Fitting a nanobody to an Alcaligenaceae esterase

This site on an Alcaligenaceae esterase mixes charged arginines with proline-rich loops and exposed nonpolar side chains. A binder has to cover the greasy patches without stranding nearby charges away from water. All structures and outcomes here are computed, and none has been measured.

Target: MRQWQSTLLSATQRPYLCRLWVPESPAPAQGFPLLVMLDGDWIQHHIESFVECQPRPINFAIASIGFNVARQAARQRRSYDYTPVPPPPHAPVDPRMPDWAAGGADELVQFIRTQLLPQLQQQASLDLNRLGLFGHSYGGLFTLYTLLTYPNLFKHYIAASPSLWWYHPFMQNQAVHLPPLQRSTQLNVLIGDQEQWRPKPADPTAPRPAGIPTSRFLDAFMDQLPYCSQLKTQRHRFPDADHGAMLGLATAFALREFAA

Starting nanobody: QVQLQESGGGLVQAGGSLRLSCAASGNIRSLNGAGWYRQAPGKEREFVASIHVGGYTDYADSVKGRFTISRDNAKNTVYLQMNSLKPEDTAVYYCAVAVVLRDSDGDEYDYWGQGTQVTVSS

A model of the two together, with the target as the first chain:
């Protein structure tokens, strides 16, 4: 696949390291389908492994949105860029790190629409009616938020281990307000069956402490999502996977699923 | 860098009440999650209750309706109110917390207390 990258700026001068992989085969008349993937810096080697190891030619383009910063600084960026504005009376801060900002999700959507997609169209023939969005954890929260608030922007939403505990019940309450869809849309929700546990302790005699039961928040969210004949929803359970392990597993799934 | 002090255990008759406290001190920027666990003689340590950011709580079925977990963020302290105690509640009770240290970049670390004995006589 042909590769391209550039640092792009949002309207508010926030930098993103954006990457594109394009098939070398001729584009379809309407352009290639495009999968947009969050956490680009963290998943780059998974994308490269997929591109190098496919037994068949890839027939879609892949874009990633990264921050080009160290892991700790990326967590602070994700706290703002991937989260909605918290509901009143909450200050717009991360619930785990109160000195980190939250509430940048709409700005990131506008960056995708007004900066990223136009720039990628200059690099390749892309079908903007066949867009996918992938995110994990806070990126999964962003993916579901984008479905609820910008439902016609993407045709395929892939939310892995979404952080639906974030200012709970915010996303549960948002789910009832799914707007009318203008076209057939697919939602894939991915979850590991060990996500309820924190990391294994260094002391082998200590049990794993209880963590956030992502599946229970997901069930509450999905129960509130109104029936819509245009929306096809699937859930995928990953045996023996905890929250951290889901990043790689879900990245590989998103790449294979979008190919299908 | 973080020390946990459990207190409030002791001997109580069946039907009585106790309140456990777990005070976290040291290099703490934020206390993001906490839980109580118990170990009866000859048994494995088991989950009792947990509390997370935003006040979400969870309980083992055996204690639902009798035990209440709570926290005081200003004191970095977690509580377990234990009502209607039964002899089967007899155990060493341990707290575990997930904290962000002042000198970290937002990583969470888990710490365990040393345990406090609860004995419920029949």
């Amino acid at each position: 696949m042909r590769q391209w990258q550039s640092t792009l700026l949002s309207a508010t001068q926030r930098p993103y390291l954006c990457r594109l992989w394009v098939p070398e085969s001729p584009a379809p008349a309407q352009g290639f389908p495009l999968l947009v993937m969050l956490d680009g810096d963290w998943i780059q080697h998974h994308i490269e492994s997929f591109v190098e190891c496919q037994p068949r030619p890839i027939n879609f383009a892949i874009a990633s949105i990264g921050f080009n910063v160290a892991r700790q600084a990326a967590r602070q960026r994700r706290s703002y860029d991937y989260t909605p504005v918290p509901p009143p009376p909450h200050a717009p801060v991360d619930p785990r790190m109160p000195d980190w900002a939250a509430g940048g999700a709409d700005e990131l959507v506008q960056f995708i629409r007004t900066q990223l997609l136009p720039q990628l169209q200059q690099q390749a023939s892309l079908d903007l009616n066949r867009l996918g969005l992938f995110g994990h954890s806070y990126g999964g929260l962003f993916t579901l938020y984008t479905l609820l608030t910008y439902p016609n922007l993407f045709k395929h939403y892939i939310a892995a281990s979404p952080s639906l505990w974030w200012y709970h019940p915010f996303m549960q309450n948002q789910a009832v307000h799914l707007p009318p869809l203008q076209r057939s849309t697919q939602l894939n929700v991915l979850i590991g069956d060990q996500e309820q546990w924190r990391p294994k302790p260094a002391d082998p005699t200590a049990p794993r402490p209880a963590g956030i039961p992502t599946s229970r928040f997901l069930d509450a969210f999905m129960d509130q999502l109104p029936y819509c004949s245009q929306l096809k929803t699937q859930r995928h359970r990953f045996p023996d996977a905890d929250h951290g392990a889901m990043l790689g597993l879900a990245t590989a799934f998103a790449l294979r699923e979008f190919a299908a | 860098q973080v020390q946990l002090q459990e207190s409030g255990g002791g001997l109580v008759q069946a039907g009585g009440s106790l309140r456990l406290s777990c005070a976290a001190s040291g290099n703490i920027r934020s206390l993001n999650g906490a839980g109580w666990y118990r170990q009866a003689p000859g048994k494995e340590r088991e989950f009792v209750a947990s509390i997370h950011v935003g006040g979400y709580t969870d309980y083992a079925d055996s204690v639902k309706g009798r035990f209440t977990i709570s926290r005081d963020n200003a004191k970095n302290t977690v509580y377990l109110q234990m009502n209607s105690l039964k002899p089967e509640d007899t155990a060493v009770y341990y707290c575990a917390v997930a904290v962000v240290l002042r000198d970290s970049d937002g990583d969470e670390y888990d710490y365990w207390g040393q345990g406090t004995q609860v004995t419920v006589s029949s």

Numbering runs sequentially along each chain, without an antibody scheme. Every replacement is made in the nanobody and judged against the baseline, the best design so far.

Binder Tyr56 in CDR2 packs against target Pro213 and Phe217 and hydrogen-bonds to Arg216, while Gly106 in CDR3 bonds through its backbone to target Arg75. With Y56R and G106R, does binding go down? Yes, it is predicted to drop sharply. No reliable pose emerges, but trading a ring for a positive charge beside target Arg216 is a plausible cause.

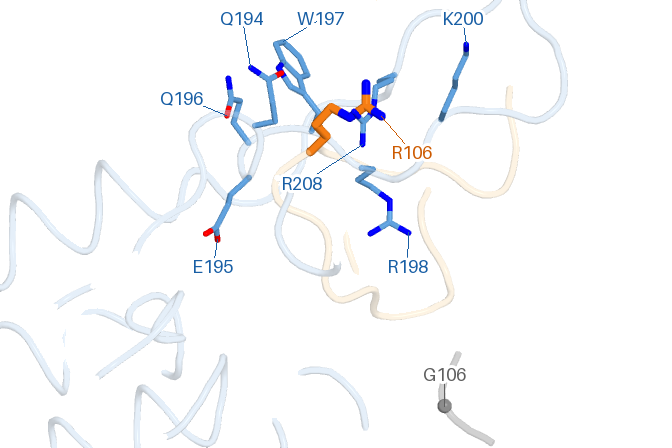
G106R overlaid on the baseline pose near target Trp197, Arg198 and Lys200, with the old side chain gray, the new one orange and target residues blue. The close-ups each come from a single predicted structure, whose polar contacts are dashed; the text counts only contacts that most of the models share.

Arg29 in CDR1 touches target Met97 and forms a salt bridge with Asp99. How does R29M, with G106R at the Arg75 contact, compare with the baseline? Predicted affinity is about the same, so the baseline stays. Met29 meets target Pro98, while Arg106 keeps the backbone bond, touches target Gln72, Met97 and Trp100, and takes over the Asp99 bridge, perhaps compensating. Its tolerance here casts suspicion on Y56R in the previous variant.

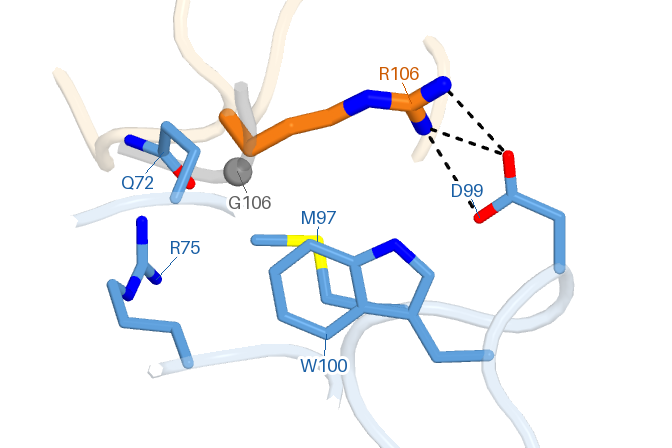
G106R with target Gln72, Arg75, Met97, Asp99 and Trp100.

In CDR3, Asp107 and Asp110 form salt bridges with target Arg75 and Arg198, respectively. Would the nanobody bind better or worse after D107S and D110Y? Much worse, the prediction says. Ser107 only grazes target Arg75, and Tyr110 lies against Arg198 and Pro199. Framework contacts with target Pro209 also disappear. The new packing probably cannot repay two lost charge pairs.

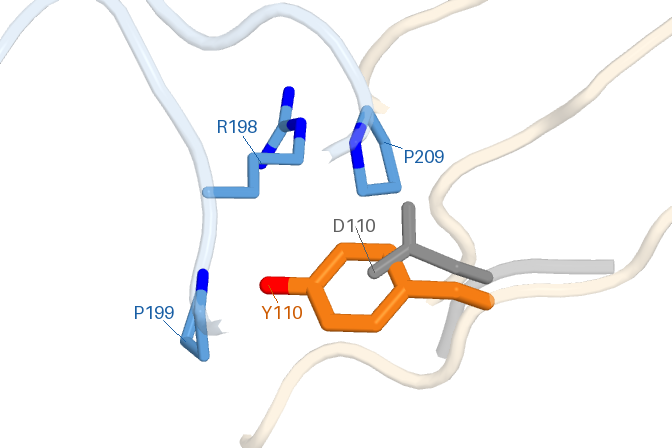
D110Y with target Arg198, Pro199 and Pro209.

Are R29F and Y56E worthwhile, at the positions touching target Met97 and Asp99 and the Pro213–Phe217 patch? Probably not, as a large loss is predicted, with no dependable pose. Glutamate might complement target Arg216, but both charges have now fared badly at binder position 56, suggesting that nonpolar packing matters more there.

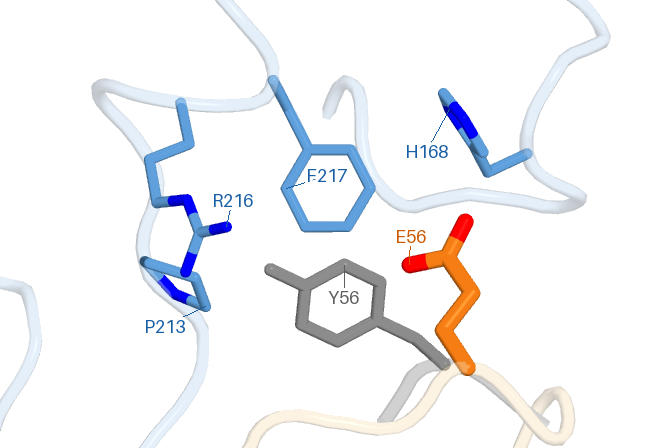
Y56E overlaid on the baseline pose near target Pro213, Arg216 and Phe217.

Ser50 in CDR2 just brushes target Ala210. If S50I joins R29S and D110Y, which replace the partners of target Asp99 and Arg198, does binding fall? Yes, steeply in the prediction. Ile50 packs against target Ala210 and Tyr110 against Arg198 and Pro199, but Ser29 makes little contact. Two salt bridges are gone and binder Lys64 approaches the like-charged target Arg216, which together may explain the loss.

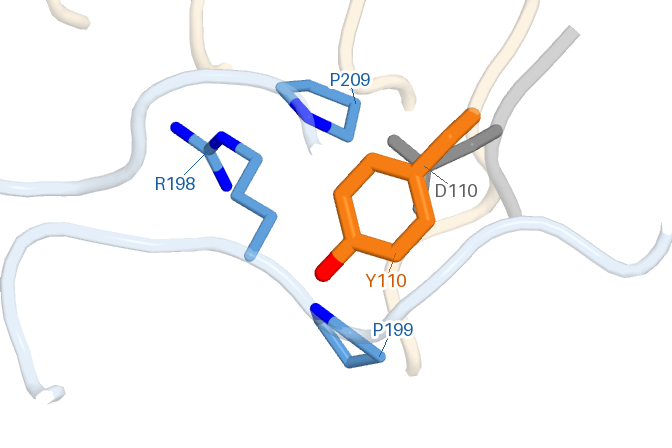
D110Y beside target Arg198, Pro199 and Pro209.

Ser30 in CDR1 hydrogen-bonds to the backbone of target Arg96, Ala98 in CDR3 touches target Arg198, and Gly106 bonds to target Arg75. How does a variant with S30A, A98G and G106S compare? It falls short in predicted affinity. Ser106 adds a hydrogen bond to target Arg75 and packing with Trp100, but Ala30 loses its bond and Gly98 has no lasting contact. Those losses may outweigh the gain.

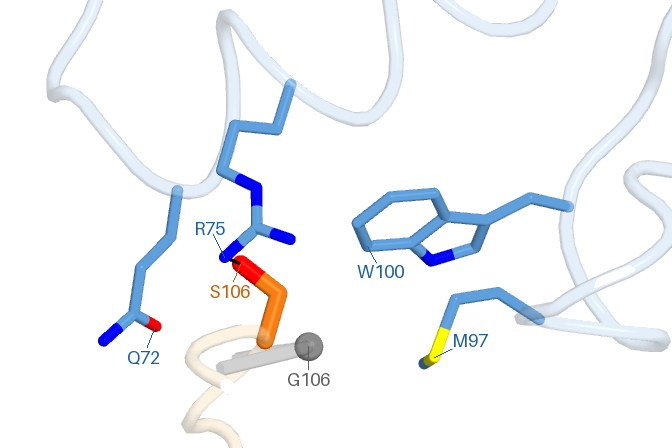
G106S with target Gln72, Arg75, Met97 and Trp100.

Would the nanobody bind more or less tightly after Y56S and G106P, at the contacts with target Phe217 and Arg75? Far less tightly, by prediction, and no trustworthy pose results. Serine is probably too small to cover the ring's patch, and proline restricts the backbone, so either could contribute.

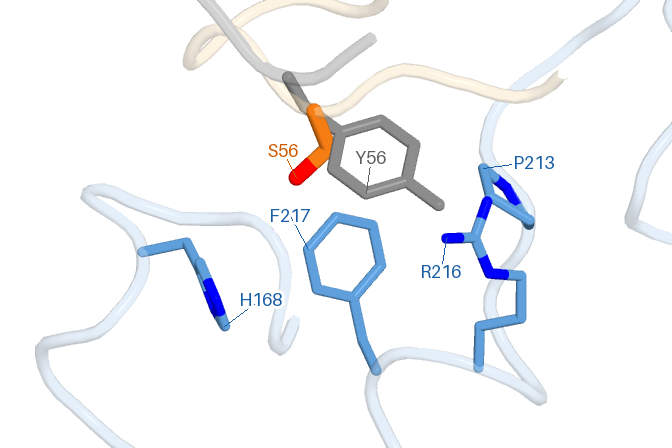
Y56S with target Pro213, Arg216 and Phe217.

Gly54 in CDR2 has no stable target contact, and Tyr56 offers its hydroxyl to target Arg216. Are G54I and Y56F worth making? Probably so: a gain is predicted, and this variant becomes the baseline. Ile54 packs against target Arg96, Trp165 and Ile212, while Phe56 keeps target Pro213 and Phe217 and adds Ile212. The extra nonpolar burial seems to outweigh lost hydrogen bonds from binder positions 30, 52 and 56.

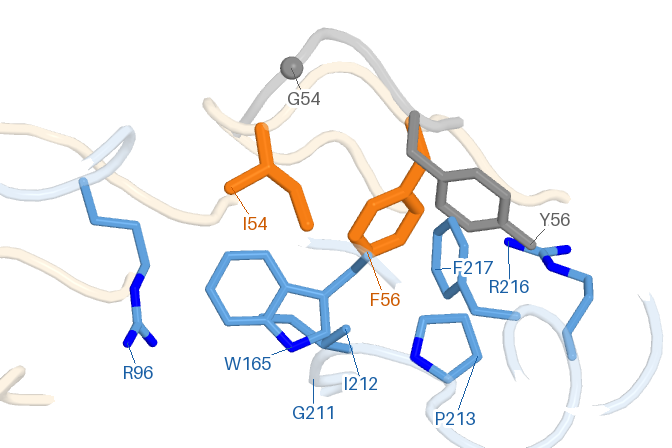
G54I and Y56F with target Arg96, Trp165, Ile212, Pro213 and Phe217.

Ile54 now rests on target Arg96, Trp165 and Ile212, Asp58 in CDR2 pairs with target Arg216, and Asp105 in CDR3 touches target Gln72. Do I54F, D58E and D105E lower binding? Yes, predicted binding drops. Both glutamates preserve the old contacts, but Phe54 lies on target Pro95 and Trp165, and binder positions 52, 54 and 56 all lose target Ile212. The ring may fit less well than isoleucine.

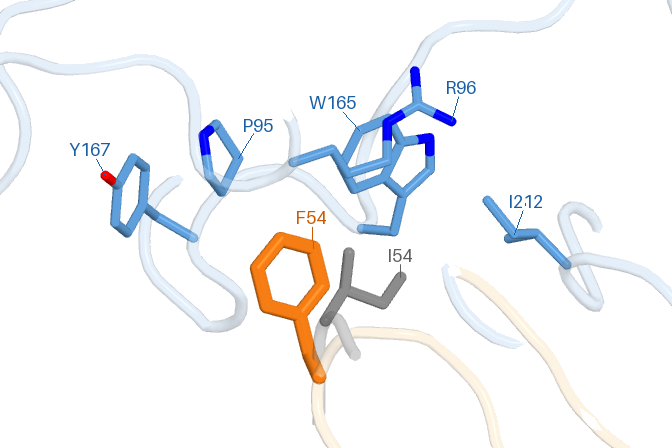
I54F with target Pro95, Arg96, Trp165 and Ile212.

In CDR3, Val100 touches target Met97, Asp105 meets target Gln72, and Asp110 contacts target Pro209 and pairs with Arg198. How does the combination of V100A, D105P and D110G compare? Its predicted affinity is far lower, and its pose is uncertain. Lost packing, lost charge and an altered loop shape are all possible causes.

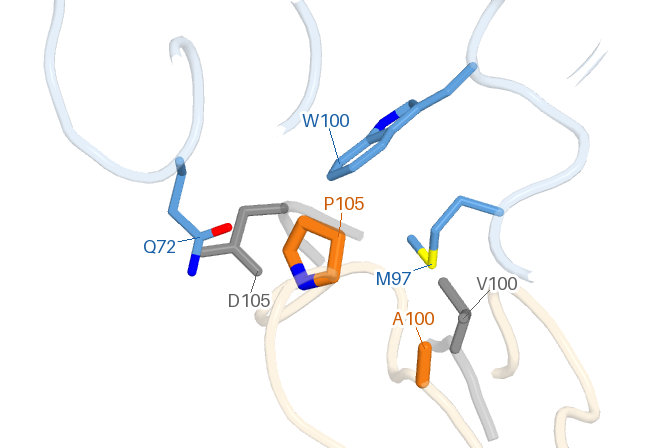
V100A and D105P with target Gln72, Met97 and Trp100.

Would the nanobody bind better or worse with D58Y and D105L, replacing the acids at target Arg216 and Gln72? Much worse, according to the model. Leu105 still touches target Gln72, but Tyr58 scarcely reaches Arg216, and Ile54 loses target Ile212. The broken salt bridge is a likely contributor.

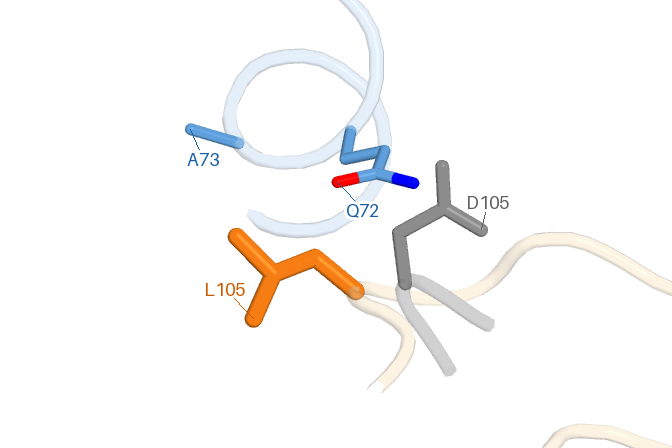
D105L with target Gln72 and Ala73.

His52, Ile54 and Phe56 of CDR2 all touch target Ile212. Are H52V, I54V and F56M worth it? Probably not, since binding is predicted to fall. Of the three, only Val52 keeps that contact. Val54 meets target Trp165 and Phe217, and Met56 retains only Phe217. Although CDR1 regains contacts with target Arg96, these side chains seem to fill the patch less completely.

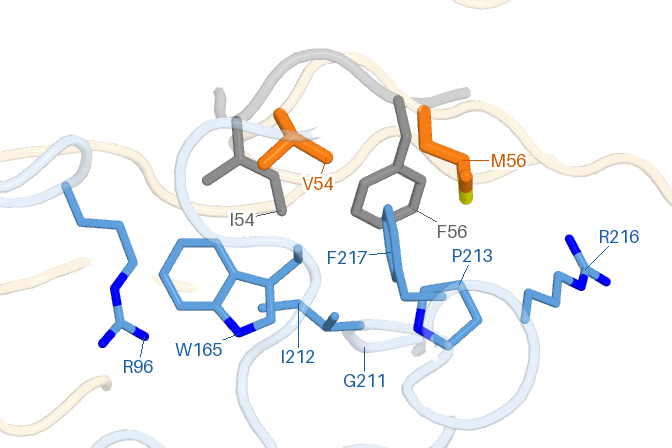
I54V and F56M with target Trp165, Ile212, Pro213 and Phe217.

In the baseline, Ser30 and Asn32 of CDR1 only skim target Arg96, and His52 touches target Ile212. With S30R, N32L and H52F, does binding go down? No, it is predicted to rise, making this the new baseline. Arg30 packs against target Met97 and Pro98, Leu32 against Arg96, and Phe52 against Gly211 and Ile212. Binder Glu108 also gains a salt bridge with target Arg96. Broader coverage probably helps despite a few lost contacts, though no single replacement can be credited.

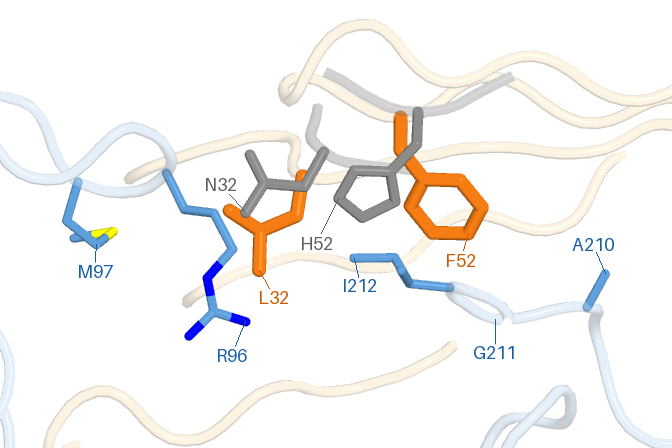
N32L and H52F with target Arg96, Met97, Gly211 and Ile212.

Ser50 has no consistent target contact, while Val100 touches target Met97. How does a variant with S50G and V100A compare? It falls below the baseline in predicted affinity. Gly50 adds no contact and Ala100 hardly reaches target Met97. Lost packing is a likely reason, although glycine could also loosen the binder.

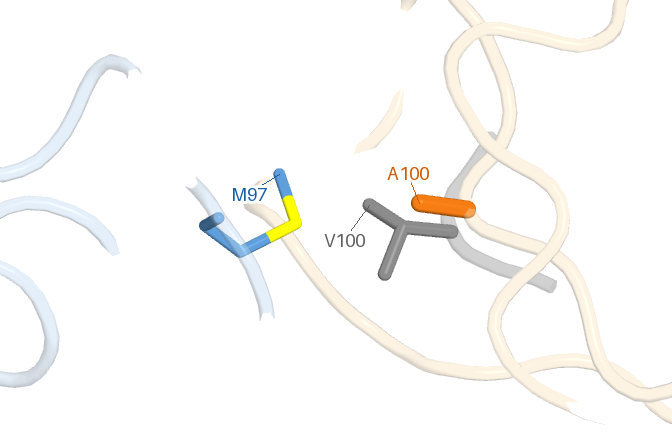
V100A with target Met97.

The best design carries S30R, N32L, H52F, G54I and Y56F. It has a confidently modelled interface and is predicted to bind far better than the start.

Final nanobody: QVQLQESGGGLVQAGGSLRLSCAASGNIRRLLGAGWYRQAPGKEREFVASIFVIGFTDYADSVKGRFTISRDNAKNTVYLQMNSLKPEDTAVYYCAVAVVLRDSDGDEYDYWGQGTQVTVSS

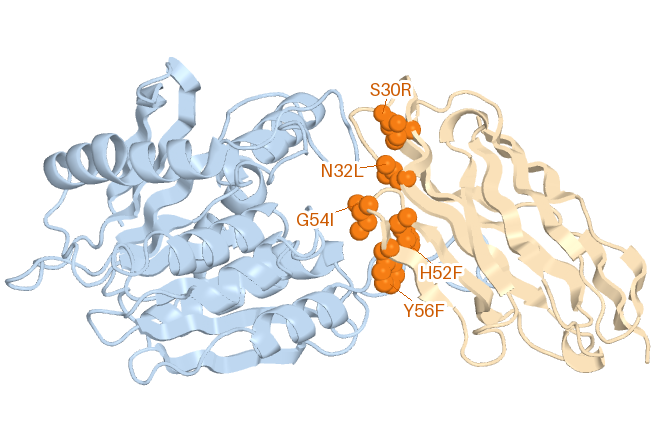
The final complex, with the target pale blue, the binder pale orange and changed side chains as orange spheres.

The predictions favor nonpolar CDR2 side chains over target Trp165, Ile212, Pro213 and Phe217, with phenylalanine at binder positions 52 and 56 and isoleucine at 54. Around target Arg96, Met97 and Pro98, they favor the reach of binder Arg30, Leu32 and Val100. Acids at binder positions 58, 107, 108 and 110 answer the target's arginines, Arg29 pairs with target Asp99, and framework Tyr37, Arg45, Phe47 and Trp112 cover the target loop from Pro207 to Ala210. Because replacements came in groups, individual preferences remain inferences. The changes to avoid appear to be removing those acids, shrinking Val100, and putting a charged or small side chain at position 56.